A helical threonine sits at the heart of this binding site, followed in the chain by a pair of phenylalanines and a serine as the helix gives way to a loop. The target was a STAS/SEC14 domain-containing protein from Flavobacteriales, and the binder was a nanobody (VHH). All structures and binding outcomes described here were computed, and none was measured.

Target sequence: MSNLLTFPFGKVTVHDNYIIVVMNEGIVVTPDFNSVLEDIAKTYFSNKAFVYITHRINSYSVDPNIYFKTSQITNLKGFAVVTGDKLYRDNVALEKTFFSKPFKSFAQLNKAIDWANNLLESN

Starting nanobody: QVQLVESGGGLVQPGGSLRLSCVDSRSTFSYDLMNWYRQAPGKERELVAALNIYGITGYADSVKGRFTISRDNAKNTVYLQMRDLKPEDTAVYYCNLTDNDDPRLNPWGQGTQVTVSS

Co-folded model of the target and the binder:
């Protein structure tokens, strides 16, 4: 079952084991995004783990220091970036050095979803 | 195979200080971050400090200003300097590194116990 949540910064689709986030064009991701993500983690994943998938369709800015706060969400087990045809890949190498849990980029959304499910099933 | 080994824990009174050490005996592996976690009895393991390959640090709000993460590359050692310790800091402290190329190779060490009691 999935739920679509709409915010000023973009859209979040909540699935059983992961969320898909699409940020709006030109947004600057600020610290108050972590509060929204914390609420989603508590509301939809209170007794289970999940993976964050960002689908970078649009251009936007992230202060990578926010990833440490994101890492503190205990039931968040990984972070996937889907860049499509490589237009937005160049920031991923820097961003991964700020996130304390698994962080991986993909060209295709279905590959990120497969990774998310495998990460949560790993022994 | 090489693992992270934590040391430096102990019993300390409130307001006291400890310096934890984490020795990385892996030879020349690249990693993205070195992290300190802690786990109190009956609680989930929580991230308290991180240091990335560029020397940039992050801290949990509960320890900011009191804990300092640092690295001695010559010794392959990461430190957690803890000052002004409080009873709520009582936990087993673990170091862990983040290697995003193979997250299944990021094993936990045995941890080191820190106990803060009056």
């Amino acid at each position: 079952m999935s739920n679509l949540l709409t915010f000023p910064f973009g859209k979040v689709t909540v699935h059983d084991n992961y969320i898909i986030v699409v940020m709006n064009e030109g947004i600057v991701v600020t610290p108050d995004f972590n509060s929204v993500l914390e609420d989603i983690a508590k509301t939809y994943f209170s007794n289970k783990a999940f993976v964050y998938i960002t689908h970078r369709i649009n251009s936007y800015s992230v202060d990578p220091n926010i990833y440490f706060k994101t890492s503190q969400i205990t039931n968040l087990k990984g972070f996937a970036v889907v860049t499509g045809d490589k237009l937005y890949r160049d920031n991923v190498a820097l961003e991964k050095t700020f996130f304390s849990k698994p962080f991986k980029s993909f060209a295709q959304l279905n590959k990120a979803i497969d990774w998310a499910n495998n990460l949560l099933e790993s022994n | 195979q090489v693992q992270l080994v934590e040391s430096g824990g102990g019993l300390v009174q409130p307001g006291g200080s400890l310096r934890l050490s984490c020795v990385d005996s892996r030879s020349t592996f690249s990693y993205d971050l070195m992290n300190w976690y802690r786990q109190a009895p009956g609680k989930e393991r929580e991230l308290v400090a991180a240091l990335n390959i560029y020397g940039i640090t992050g801290y949990a709000d509960s320890v900011k200003g009191r804990f300092t993460i640092s690295r001695d590359n010559a010794k392959n050692t990461v430190y957690l300097q803890m000052r002004d310790l409080k009873p709520e800091d009582t936990a087993v402290y673990y170091c862990n590194l983040t290697d995003n190329d193979d997250p299944r190779l990021n094993p936990w060490g045995q941890g080191t116990q820190v106990t803060v009691s009056s």

Residues are numbered sequentially along each chain, without an antibody numbering scheme. In the starting model, that threonine, target T97, was surrounded by binder D32 and L33 from CDR1 and N52, I53 and Y54 from CDR2. Binder L47 and A50 lay against F68 on another target helix. Binder N35 and CDR3 met the target loop running from F99 to P102. Each round was compared with its parent, the best design up to that point.

## Round 1: T98->Y/N100->L

Given T98->Y/N100->L in CDR3, the variant was expected to fall far short of the parent in binding the target. Binder T98 had rested against target S100 and hydrogen-bonded to its backbone. Binder N100 had bonded to the backbone of target K96 and F103 while touching those residues and P102.

The variant could not be placed reliably on the target. Leucine has no polar side-chain atoms to offer an exposed backbone, and tyrosine needs much more room than threonine, so either substitution could have been responsible. Neither was kept.

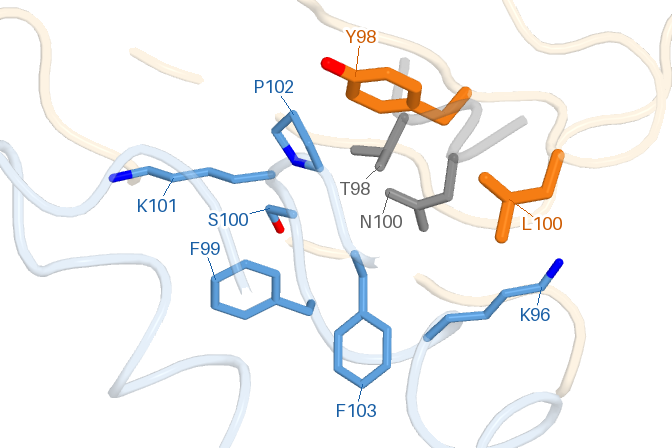
T98->Y/N100->L laid onto the parent's pose, with old side chains in gray, new ones in orange, and target K96 and F99 through F103 in blue. Here and below, any dashes link polar atoms that lie close in one sampled model; some don't hold up in repeat predictions, and the text doesn't count them.

## Round 2: L33->V/N100->H

The L33->V/N100->H mutant looked like an improvement in the prediction. In CDR3, H100 preserved the asparagine's contacts and added a hydrogen bond to the backbone of target F99. In CDR1, the shorter V33 still touched target T97 but no longer reached F98 or F99. Binder L47 also lost contact with target S100.

Histidine combines hydrogen-bonding nitrogens with a compact, flat ring, which plausibly suited this stretch of backbone. The substitutions arrived together, however, so the gain cannot be assigned to either. Both passed into the new parent.

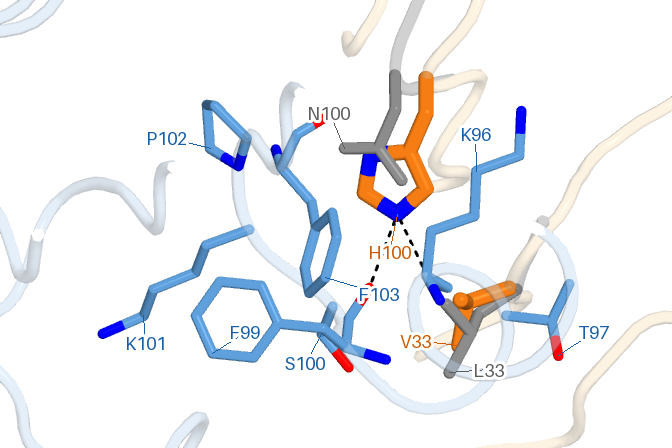
L33->V/N100->H beside target K96, T97 and F99 through F103.

## Round 3: N35->S

Predicted engagement of the target by the N35->S variant waned. In CDR1, N35 had hydrogen-bonded to target S100, whereas the serine only grazed it. Binder Y37 picked up a hydrogen bond to that residue, and binder T98 stopped packing against it.

Serine is polar but was probably too short to do the asparagine's job, and the new bond from Y37 apparently did not compensate. N35 stayed.

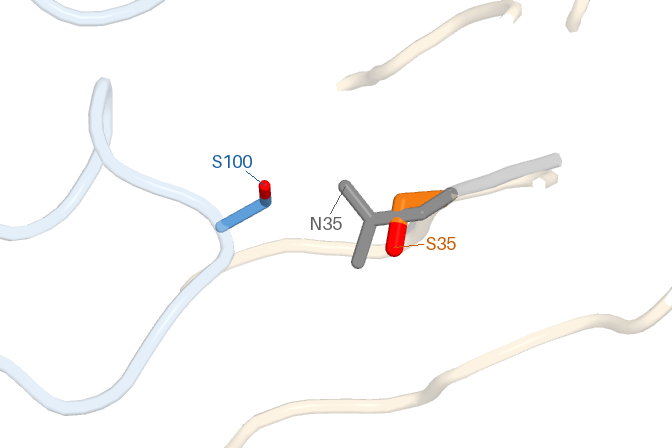
N35->S next to target S100.

## Round 4: V33->N/G58->L

With V33->N/G58->L, the variant was expected to bind about as well as the parent. Binder N33 exchanged the valine's packing against target T97 for hydrogen bonds to the T97 backbone and to target S100. In CDR2, where G58 had scarcely reached target F68, leucine lay against target F68 and F98.

CDR3 contacts shifted too. Binder T98 and P103 gained contact with target K101 and P102, respectively, while H100 lost its contact with P102 and its bond to the target F103 backbone. Gains and losses may have cancelled, and the parent was retained.

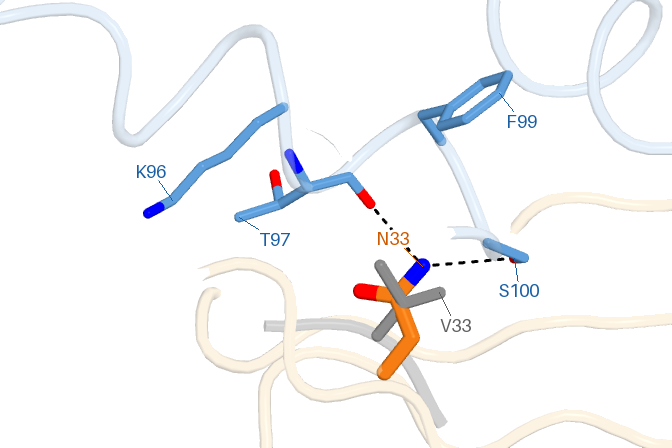
V33->N with target K96, T97, F99 and S100.

## Round 5: Y54->L/H100->E

The Y54->L/H100->E mutant looked, as modelled, like a large step backward. In the parent, Y54 of CDR2 had covered target L94 and T97, and H100 had bonded to the backbone of target K96, F99 and F103. No dependable bound arrangement emerged for the variant.

A charged glutamate cannot donate hydrogen bonds to backbone carbonyls, which may have mattered at position 100. Losing the aromatic surface at 54 could also have contributed. Both substitutions were dropped.

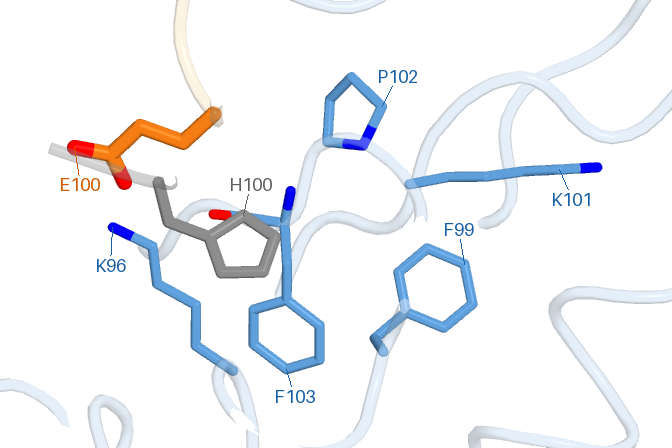
H100->E among target K96, F99, K101, P102 and F103.

## Round 6: I56->M

Computed engagement of the target by the I56->M variant persisted essentially unchanged. Methionine leaned on target F98, just as the CDR2 isoleucine had. This contact seemed to accept either a branched or a flexible hydrophobic side chain of similar size. The parent kept I56.

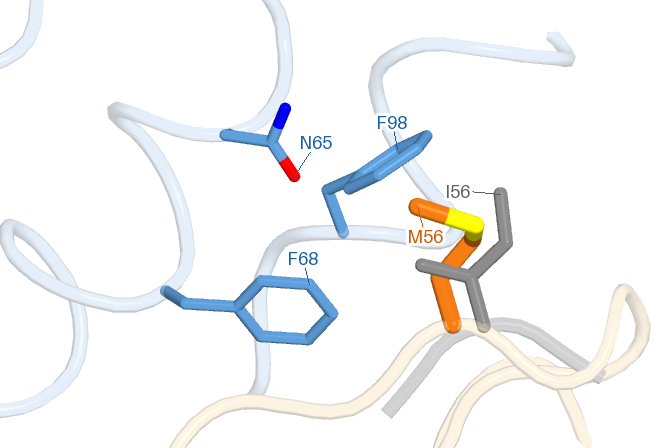
I56->M near target N65, F68 and F98.

## Round 7: A50->L/Y54->F

Given A50->L/Y54->F in CDR2, binding was predicted to be far weaker than the parent's. Binder A50 had sat against target F68, and Y54 against target L94 and T97. The variant's placement was too uncertain to read new contacts from it.

Alanine already reached F68, so leucine may have overfilled the space. Phenylalanine preserved the ring at 54 but removed its hydroxyl, and a cost from that cannot be excluded. The parent stood.

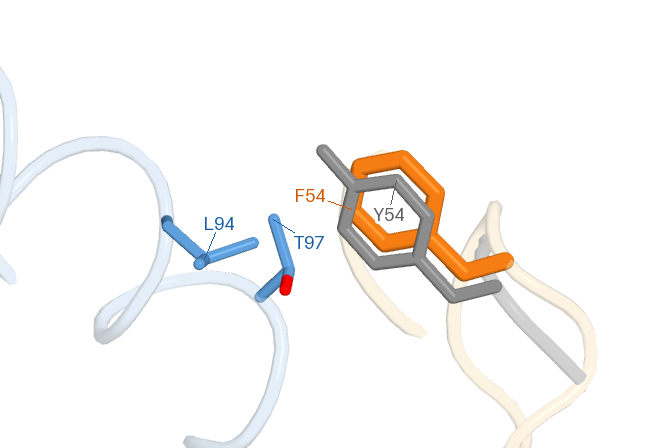
Y54->F alongside target L94 and T97.

## Round 8: H100->Y

The H100->Y mutant came out of the calculation looking like a major setback. Histidine had nestled against target K96, P102 and F103 while bonding to the nearby backbone. With tyrosine there, no convincing complex was found.

This single substitution showed how sensitive the position was. Tyrosine is also aromatic and can hydrogen-bond, but its hydroxyl lies farther out on a larger ring. The site probably required polar atoms at the shorter reach of histidine or asparagine. H100 was retained.

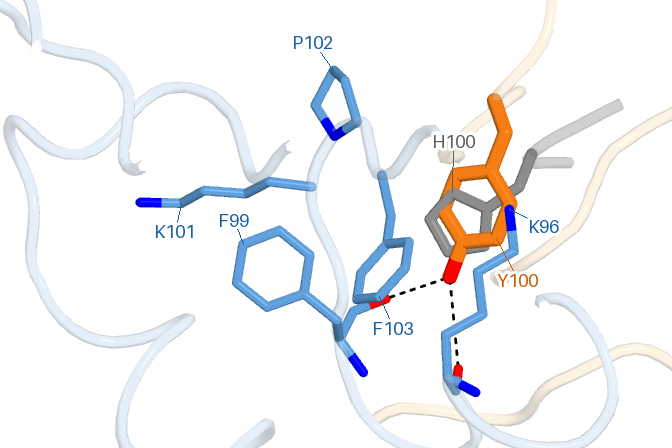
H100->Y with target K96, F99, K101, P102 and F103.

## Round 9: A50->Q/H100->Y

Modelled engagement by the A50->Q/H100->Y variant fell sharply relative to the parent. The contact of binder A50 with target F68 and the backbone bonds of H100 gave way to an unsettled binding geometry.

Glutamine would bring a longer, polar side chain up to an aromatic ring. Since H100->Y alone had already produced a large loss, though, this round said little about position 50. Neither substitution was carried forward.

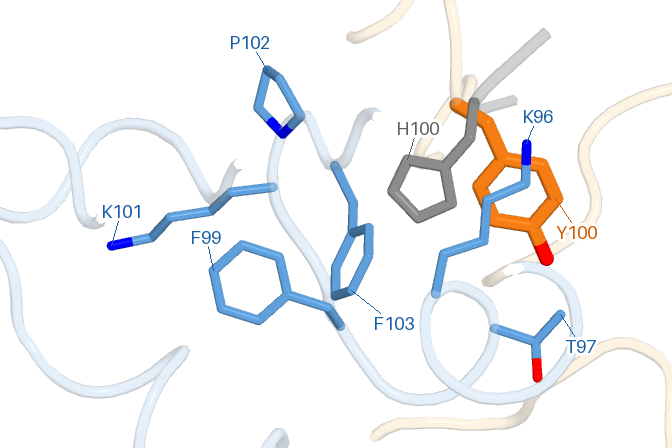
H100->Y amid target K96, T97, F99 and K101 through F103.

## Round 10: G58->V/H100->Y

Carrying G58->V/H100->Y, the variant was expected to trail the parent by a wide margin. Binder G58 had only brushed target F68, and without a trustworthy complex there was no telling whether valine filled that gap. Replacing H100 and its backbone bonds with tyrosine was again enough to account for the result. The parent was unchanged.

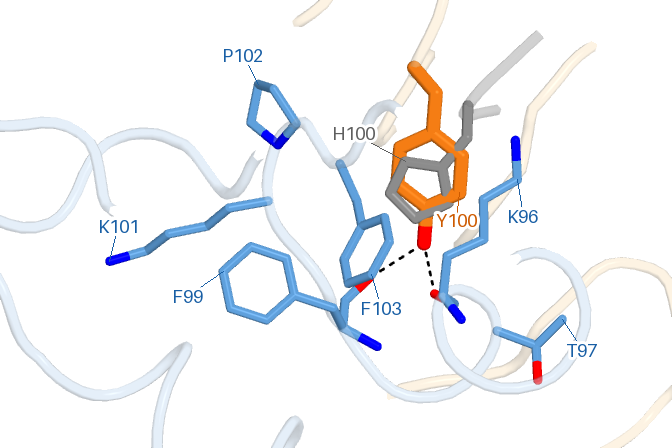
H100->Y shown against target K96, T97, F99, K101, P102 and F103.

## Round 11: G58->N/T98->V

The G58->N/T98->V mutant looked like a step forward in predicted binding. Binder N58 settled against target F68, which the glycine had hardly touched. Binder V98 gave up the threonine's bond to the target S100 backbone and only skimmed S100 and K101. Meanwhile, binder N35 and L47 both gained packing against S100.

The threonine's hydrogen bond was evidently dispensable in this combination. Valine has nearly the same shape and may have let its neighbours close in on the loop, but the benefit could equally have come from N58. Both substitutions entered the parent.

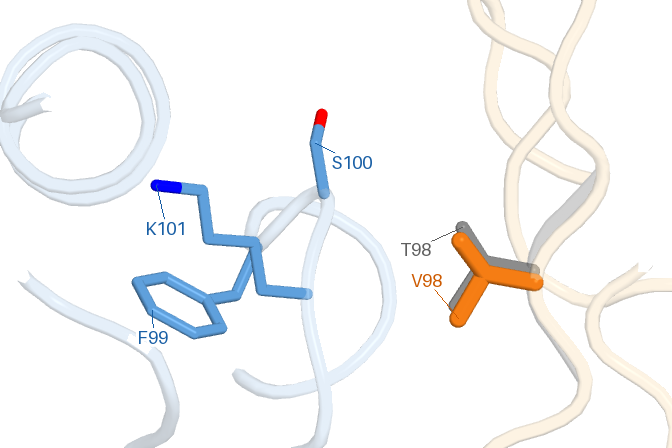
T98->V beside target F99, S100 and K101.

## Round 12: N35->S/N58->K

Engagement of the target by the N35->S/N58->K variant was predicted to weaken greatly. In the parent, N35 had touched target S100 and bonded to both its side chain and its backbone, while N58 lay on target F68. The variant had no well-defined position on the target.

Serine at 35 had been unfavourable in an earlier parent. The larger loss here might reflect an added cost of a long, charged lysine beside F68, or a greater reliance on N35 in this parent. The pair was discarded.

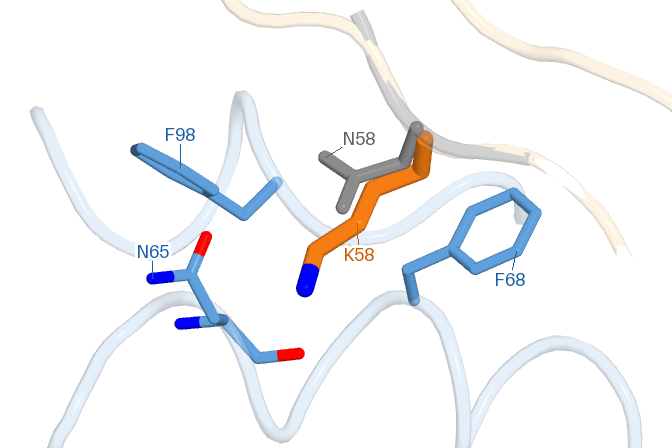
N58->K laid onto the parent's pose, near target N65, F68 and F98.

## Round 13: N35->E/I53->M

On the computed evidence, the N35->E/I53->M mutant looked like a step backward. Binder E35 still touched and hydrogen-bonded to target S100 but lacked the bond to its backbone. M53 contacted target T97 as the isoleucine had. Binder N58 gained a bond to target N65, and V98 gained contact with S100. In the framework, however, E44 lost contact with target T74, and L47 with target S71 and S100.

The longer, charged glutamate may have nudged the framework away, although its effect was not separated from the methionine's. Neither was kept.

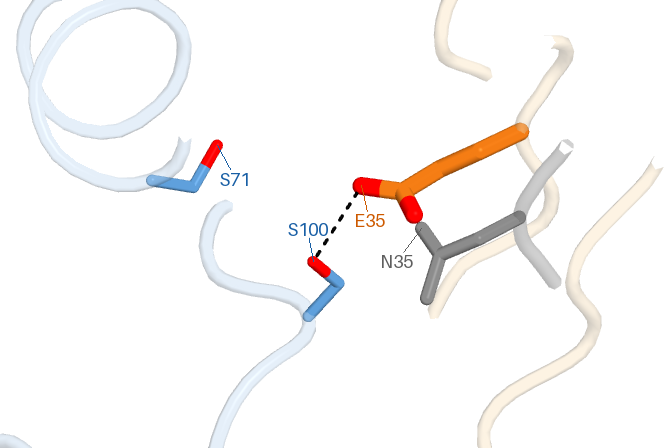
N35->E with target S71 and S100.

## Round 14: N58->L

Predicted engagement by the N58->L variant declined. Leucine rested on target F68 as the asparagine had, and binder D61 regained a salt bridge to target K69 seen in the starting model. These contacts do not explain the loss. A more hydrophobic partner for F68 was not automatically a better one, and N58 remained.

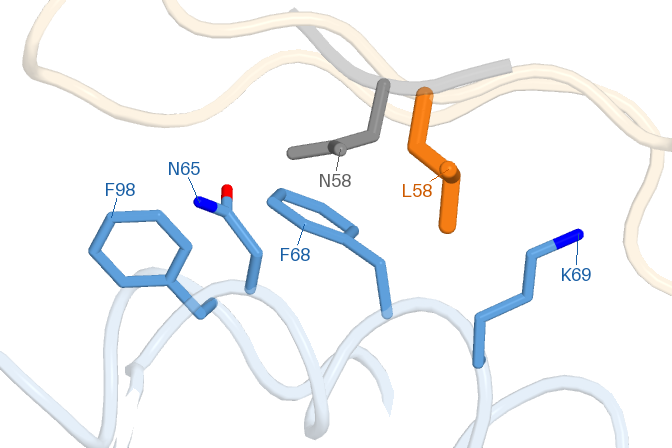
N58->L near target N65, F68, K69 and F98.

## Round 15: I53->K

Given I53->K in CDR2, the variant was expected to surpass the parent in binding the target. Lysine maintained the isoleucine's contact with target T97, while binder N35 lost its packing against target S100.

No new salt bridge appeared, and the contacts leave the gain unexplained. One possibility is that lysine's hydrocarbon stem served T97 while its charged tip suited a partly exposed position. K53 was carried forward.

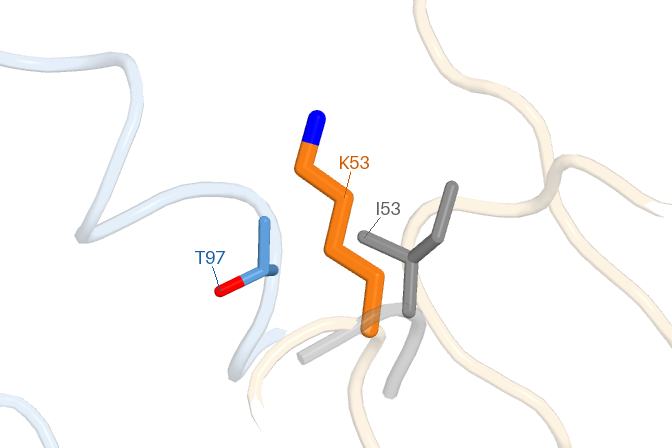
I53->K next to target T97.

## Round 16: D99->N

Honestly, the D99->N mutant looked like a wash in the prediction. Neither aspartate nor asparagine at this CDR3 position made lasting contact with the target, which probably explains why removing the charge mattered so little. The parent kept D99.

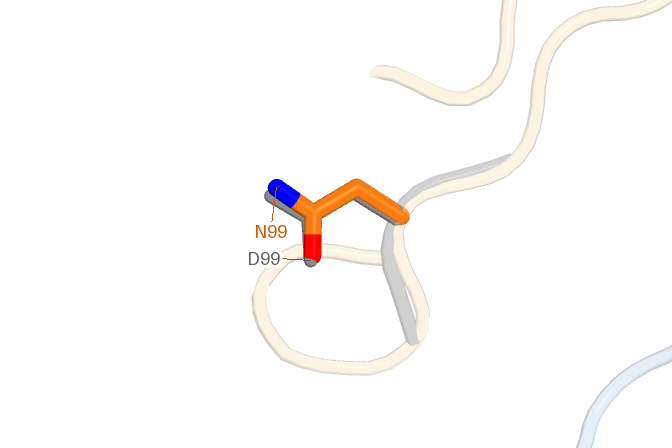
D99->N, with no target residue close enough to be drawn.

## The resulting design and what the target favors

The best design was the one from round 15, carrying L33->V/I53->K/G58->N/T98->V/N100->H. It was predicted to bind far better than the starting nanobody, and its interface was modelled with confidence.

Final nanobody: QVQLVESGGGLVQPGGSLRLSCVDSRSTFSYDVMNWYRQAPGKERELVAALNKYGITNYADSVKGRFTISRDNAKNTVYLQMRDLKPEDTAVYYCNLVDHDDPRLNPWGQGTQVTVSS

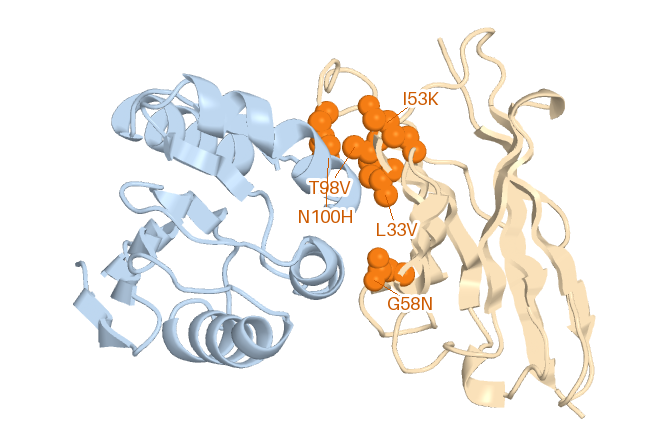
The whole final complex, with the target in pale blue, the binder in pale orange and the side chains that differ from the start as orange spheres.

In that model, binder D32, N52, K53 and Y54 gathered around target T97, with N52 hydrogen-bonded to it, and I56 covered target F98. Binder L47, A50 and N58 met target F68. The framework extended this surface through L47 against target S71, Q72 and S100, and E44 against target T74. Binder N35 bonded to target S100, H100 bonded to the backbone of target K96 and F99, and binder D101 formed a salt bridge with K96. Several of these residues, including L47 and N52, were never varied, so their importance rests on modelled contacts alone.

The predictions favored well-fitted polar side chains facing the target loop, namely histidine at binder position 100 and asparagine at 35. Toward the helices, they favored asparagine over leucine at 58 and lysine over isoleucine at 53, and accepted either isoleucine or methionine at 56. Valines at 33 and 98 belonged to favorable pairs but were never tested alone. The clearest things to avoid were tyrosine at 100 and serine at 35. Leucine or glutamate at 100, glutamate at 35, lysine at 58, added bulk at 50 or 98, and replacement of Y54 were disfavored only in combination, so they call for caution on weaker evidence.